An arginine on a β-strand is the most distinctive residue of this site on a bacterial DUF5678 domain-containing protein, offering a long stem for packing and a charged tip for hydrogen bonds. A loop and a helix lie nearby, and the binder is a nanobody.

Target sequence: MRDSRWDPADTVKCEQIWKEYQQQHDLSARYGQTAGIDPKTGRIWFGESIRDVVNQREAEGLKSPLFFERVGHETYYLKGGRR

Starting nanobody: QLQLQESGPGLVKPSETLSLTCTVSGGSVSTGGYFWGWIRQPPGKGLEWIGHILSSGNAFYNPSLENRVTISVDTSKNQFSLKLSSVTAADTAVYYCARSSITGSDYDHRGQGTLVTVSS

Predicted structure:
Amino acid sequence: MRDSRWDPADTVKCEQIWKEYQQQHDLSARYGQTAGIDPKTGRIWFGESIRDVVNQREAEGLKSPLFFERVGHETYYLKGGRR
Amino acid sequence: QLQLQESGPGLVKPSETLSLTCTVSGGSVSTGGYFWGWIRQPPGKGLEWIGHILSSGNAFYNPSLENRVTISVDTSKNQFSLKLSSVTAADTAVYYCARSSITGSDYDHRGQGTLVTVSS
């Protein structure tokens, strides 16, 4: 099933959110962690893996897809969030 | 000791624009890592998230209000604002400005609230 909630503009928005956050925060203690960014709210989660971030989101009752980035590495994408 | 204070007209006519300002003291709207937001509570109902903004001007809105709402920040005045267009009686509520962490789920500071009544 296609995830119809993810618009190409969401990727651009999340990239900008992540860029701005990194400019304002020292992330050296989080190097290698996974960041998940919600384009609809701008919220960020950090975890040891994509699964860890997804589990944190599910514990809050949130299922919508996230933009994922690894702290200190290249950008990559994973659409999550159905539950 | 960060403080948030709402200001603006308490009465708005239907079809007009509701406009509120939040003045921040004891801290700065330019502080990174925070959302500066608006919530409201209609009489007898629960709290509803309207939207919030980063100091950079990047804003996020409740989808149910998205086409009528604008939130902006004025760092020179240490303020942020809400405009809600085309109001109806359903927009009558107590409006609060609030701050939350980008990584948090709850507001950590909230204003006292201001009642806005939409009435002809």

All structures and outcomes here are computed predictions about the interface, not measurements. Numbering runs sequentially along each chain and follows no antibody scheme.

In the starting design, the first baseline, the binder's F35 (CDR1) and I102 (CDR3) rest against that arginine, R43. The binder's F60 (CDR2) lies between the target's helix and its P39–T41 loop.

## Step 1: F60Y

For the F60Y variant, the predicted strength of binding shrinks. The binder's F60 nestles against target K13, I17 and P39 through G42, whereas the tyrosine variant cannot be placed with confidence. The added hydroxyl may lack a suitable partner in this niche. The baseline stands.

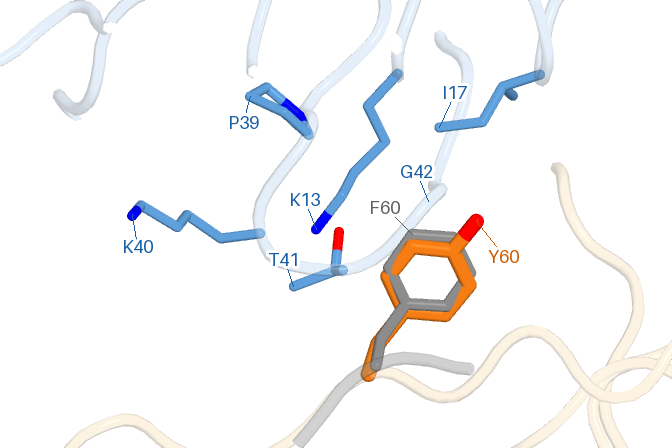
F60Y beside target K13, I17 and P39–G42, with the old side chain gray, the new one orange and target residues blue. Each close-up shows one of several predicted models, with close polar atoms joined by dashes; only those that persist from model to model count as bonds in the text.

## Step 2: F60L and G104D

Consider F60L with G104D, a pair predicted to worsen binding greatly. Leucine removes the flat ring beside the target loop, and aspartate replaces a CDR3 glycine whose backbone hydrogen-bonds to target R43. No reliable arrangement emerges. Lost aromatic surface or lost flexibility could be responsible, and neither change is kept.

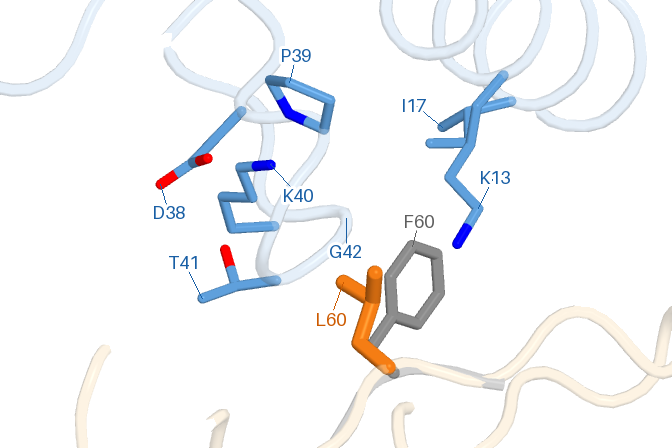
F60L, laid onto the earlier pose, with target K13, I17 and D38–G42.

## Step 3: F35N and F60H

Applied to the baseline, F35N with F60H strongly disfavors modelled binding. The binder's F35 covers target G42 and R43, next to the patch occupied by F60. Both replacements are more polar and presumably costlier to bury, although the variant's position is too uncertain to confirm this. Both phenylalanines stay.

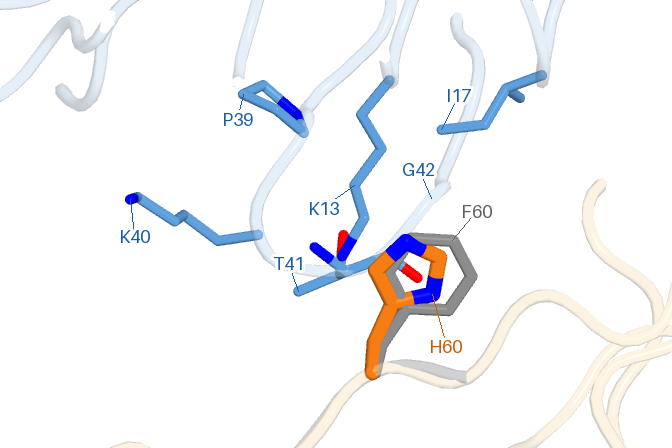
F60H, superimposed on the earlier pose, with target K13, I17 and P39–G42.

## Step 4: S105N

When S105N is introduced, the predicted complex is about as tight as before. Serine and asparagine at this CDR3 position both merely graze target R43 and E60, so one small polar group seems to serve as well as the other. The baseline retains serine.

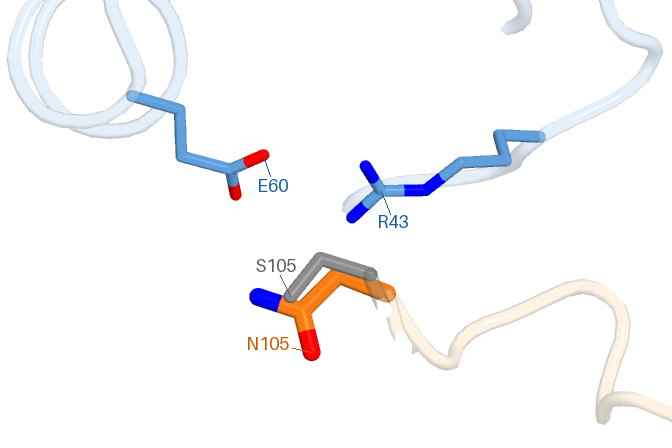
S105N near target R43 and E60.

## Step 5: F35D and T103W

For the variant with F35D and T103W, computed binding strength falls sharply. Aspartate puts a charge where a ring covers target G42 and R43, while tryptophan greatly enlarges a CDR3 side chain lying against target I44. Charge burial and crowding are both plausible causes, but there is no dependable geometry to judge from. The pair is dropped.

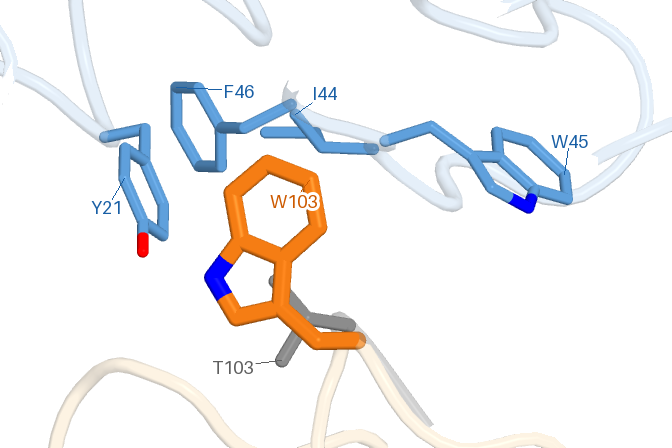
T103W, laid onto the earlier pose, with target Y21, I44, W45 and F46.

## Step 6: F35I and S56A

Consider F35I with S56A, which is expected to worsen binding. Isoleucine remains hydrophobic but offers no flat face to target G42 and R43. Alanine removes the CDR2 hydroxyl that hydrogen-bonds to target E20. The variant's placement is unclear, and either loss could matter. The baseline is unchanged.

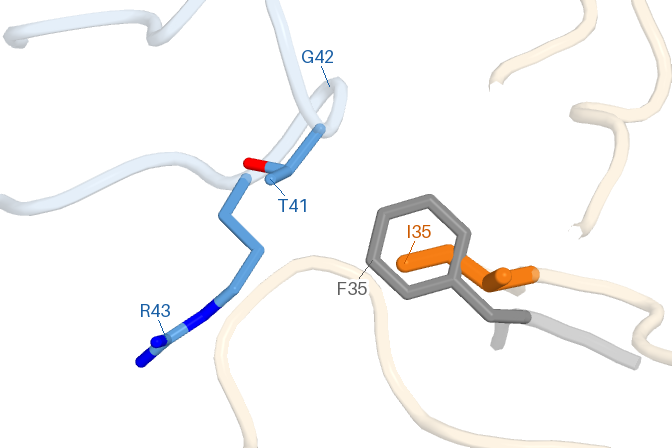
F35I beside target T41, G42 and R43.

## Step 7: G104S

Applied to the baseline, G104S favors predicted binding. The glycine's backbone hydrogen bond to target R43 gives way to a glancing contact, and the binder's I102 no longer leans on that arginine. These losses do not explain the gain. S104 enters the baseline.

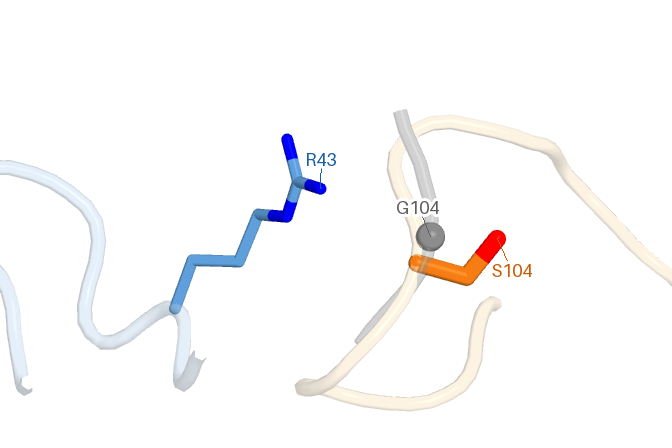
G104S next to target R43.

## Step 8: F35N and F60Y

When F35N and F60Y are introduced, the modelled complex is much weaker. In this baseline the binder's F35 spans target T41 through R43, and F60 still sits between helix and loop. The variant has no well-defined fit. As in step 3, added polarity at these positions appears unwelcome, and the pair is set aside.

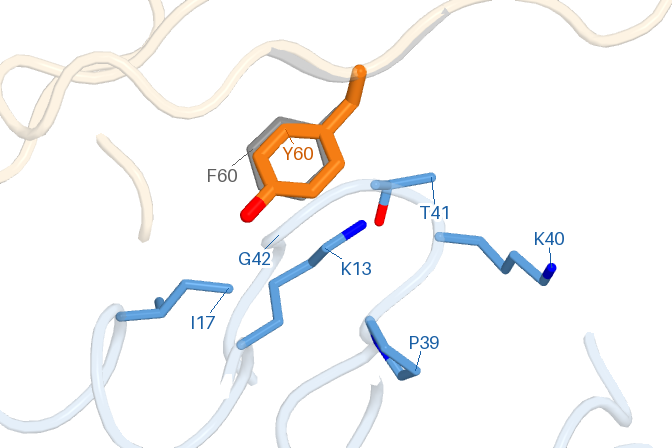
F60Y, overlaid on the earlier pose, with target K13, I17 and P39–G42.

## Step 9: G33S and I102Y

For the variant with G33S and I102Y, predicted affinity declines. In CDR1, G33 only brushes target Y21 and H25, whereas serine hydrogen-bonds to Q24 and H25. Tyrosine preserves the isoleucine's packing against target Y21 and I44 and its backbone bond with I44.

The contacts alone do not account for the decline. New hydrogen bonds may fail to repay the cost of displacing water, or the rigid ring may fit awkwardly. Neither change carries forward.

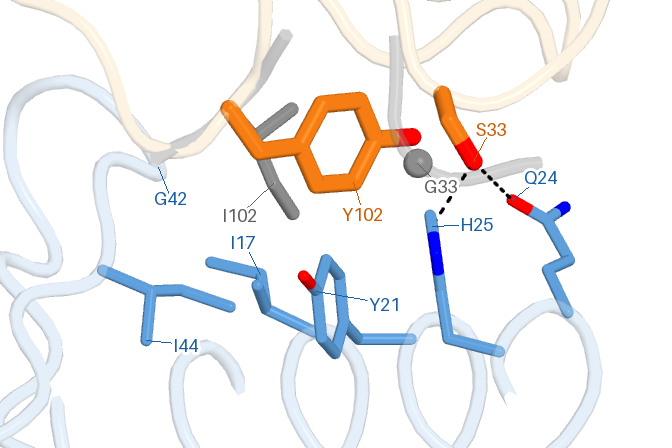
I102Y and G33S among target I17, Y21, Q24, H25, G42 and I44.

## Step 10: I102M and S105P

Consider I102M with S105P, which improves computed binding greatly. Methionine keeps the contacts with target Y21 and I44, including the backbone pairing, and position 102 gains a backbone hydrogen bond to R43. Proline settles against target R43 and E60, which serine hardly engages.

A flexible, unbranched methionine may follow the surface more closely, while proline may steady CDR3. This step cannot divide the credit, and both join the baseline.

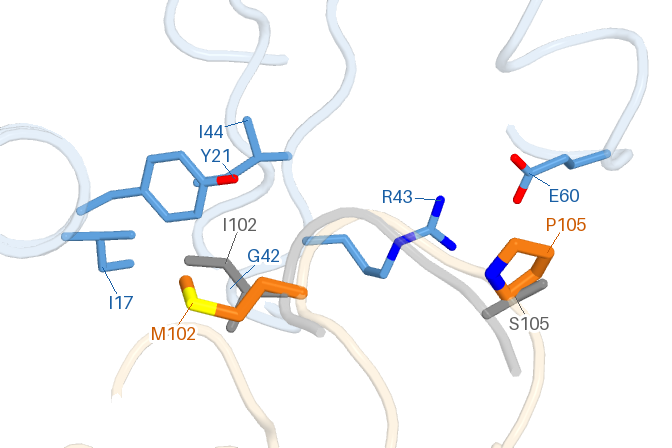
I102M and S105P with target I17, Y21, G42–I44 and E60.

## Step 11: G33M and F60W

Applied to the baseline, G33M with F60W is predicted to favor binding. Where glycine scarcely reaches the target helix, methionine lies along E20, Y21, Q24 and H25. Tryptophan gives up the phenylalanine's contact with target K13, retains I17 and K40 through G42, and replaces packing against P39 with a hydrogen bond to its backbone.

An indole combines a broad aromatic face with an NH donor, which may suit this loop better than the tyrosine of step 1. The added helix coverage could equally explain the gain. Both changes are kept.

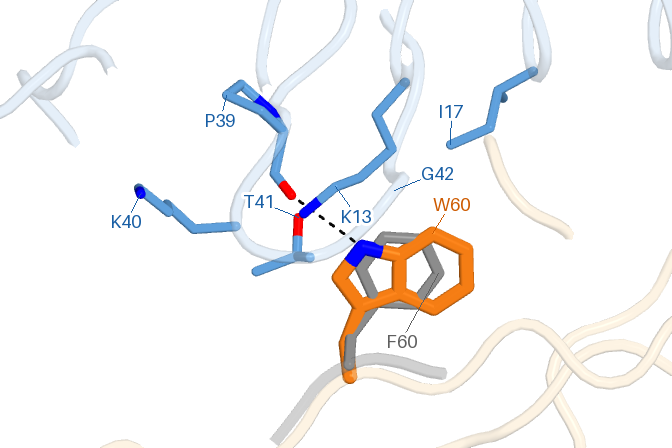
F60W beside target K13, I17 and P39–G42.

## Step 12: S56R and T103I

When S56R and T103I are introduced, the computed complex is far weaker. The binder's S56 now only skims target E20, and arginine does no more despite its complementary charge. Isoleucine keeps the threonine's contacts with target I44 and F46 and adds Y21. Nothing in these contacts explains so large a loss. The baseline holds.

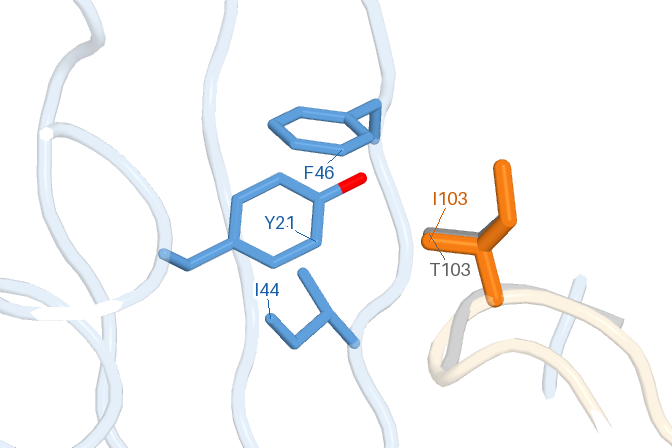
T103I with target Y21, I44 and F46.

## Step 13: S104G

For the S104G variant, predicted binding strength persists at about the same level. Either residue makes only slight contact with target R43, while the binder's framework W49 gains packing against T41. The advantage of serine in step 7 therefore seems to depend on the surrounding sequence. S104 remains.

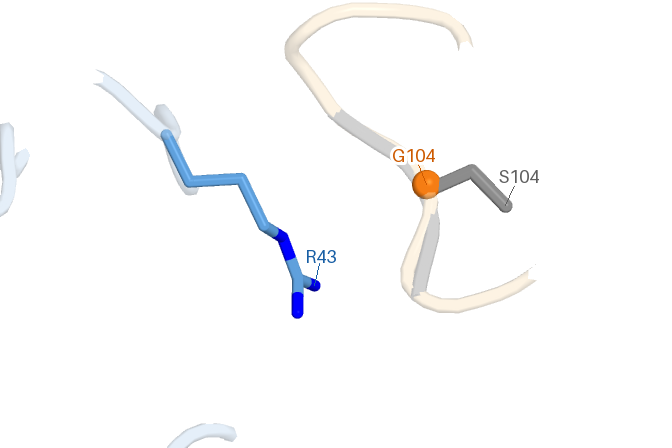
S104G next to target R43.

## Step 14: H52D and S104D

Consider H52D with S104D, which is expected to worsen binding severely. In CDR2, H52 hydrogen-bonds to the backbone of target T41, but aspartate finds no lasting contact. D104 stays at the fringe of target R43, and a new backbone bond from binder G32 to target H25 does not compensate. Losing the link to the loop is a plausible cause, as is the added negative charge. Both changes are discarded.

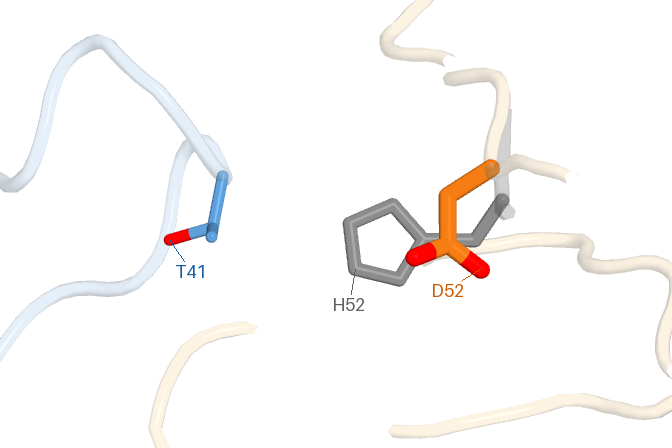
H52D near target T41.

## Step 15: P105A

Applied to the baseline, P105A is roughly neutral for modelled binding. Alanine gives up most of the proline's contact with target R43 and E60, so that packing appears dispensable here. This hints that methionine matters more in step 10, although the background differs. P105 stays.

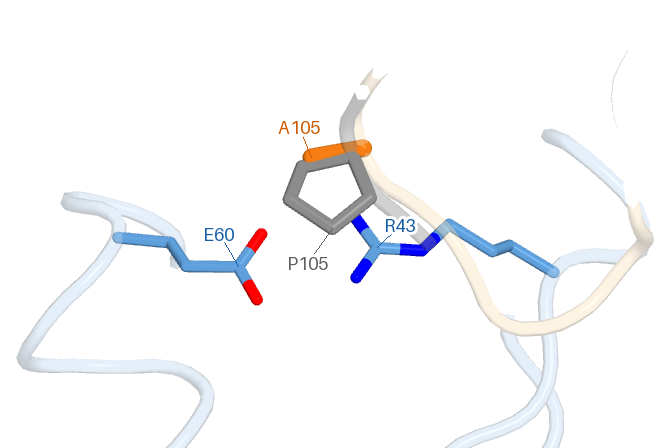
P105A beside target R43 and E60.

## Step 16: M102W

When M102W is introduced, the predicted complex is weaker. Tryptophan retains the contacts with target Y21 and I44 and extends to I17, E20 and H25. Elsewhere, binder W49 meets target T41, and binder S56 and N58 gain hydrogen bonds to E20. The binder's M33, however, loses its hold on E20 and Y21, suggesting that the large ring competes with it for the helix. M102 is retained.

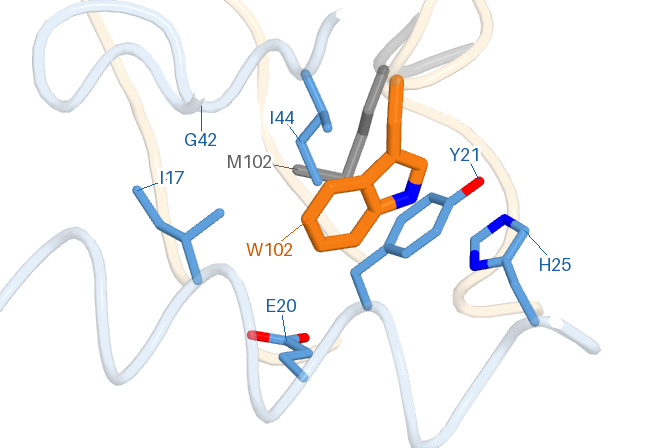
M102W among target I17, E20, Y21, H25, G42 and I44.

## What the target asks of a binder

The best design overall is the baseline from step 11, carrying G33M, F60W, I102M, G104S and S105P. Its interface is confidently modelled, and its predicted binding is far better than that of the start.

Final nanobody: QLQLQESGPGLVKPSETLSLTCTVSGGSVSTGMYFWGWIRQPPGKGLEWIGHILSSGNAWYNPSLENRVTISVDTSKNQFSLKLSSVTAADTAVYYCARSSMTSPDYDHRGQGTLVTVSS

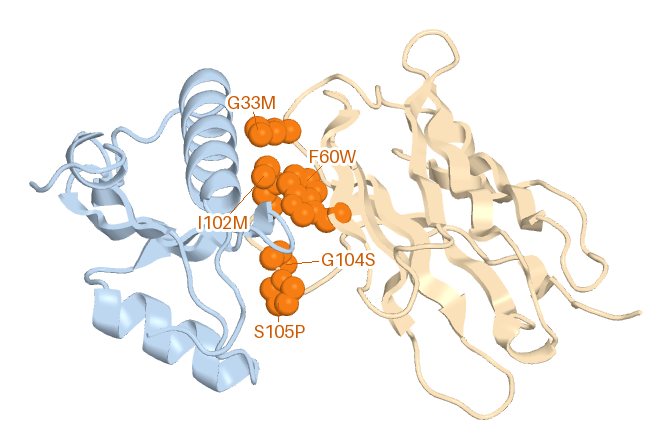
The whole final complex, with the target pale blue, the binder pale orange and side chains that differ from the start as orange spheres.

Around the target's P39–R43 stretch, the predictions favor broad aromatic faces and hydrogen bonds to the backbone. The binder's F35 covers G42 and R43, its W60 rests against I17 and the loop while bonding to P39, and its H52 bonds to T41.

Along the helix and strand, they favor flexible hydrophobic side chains. Binder M33 lies across target E20, Y21, Q24 and H25, while M102 bridges Y21 and I44 and pairs with the I44 backbone. The compact T103 suffices against target I44 and F46. Binder positions 104 and 105 are more permissive in this design, accepting serine or glycine and proline or alanine, respectively.

The predictions argue directly against tyrosine at binder position 60 and tryptophan at 102. On the less specific evidence of paired changes, they also discourage replacing F35 with a nonaromatic residue, and placing leucine or histidine at 60, aspartate at 52 or 104, arginine at 56, tyrosine at 102 or a bulkier residue at 103. They favor side chains that fit alongside their neighbors over those that simply reach more of the target.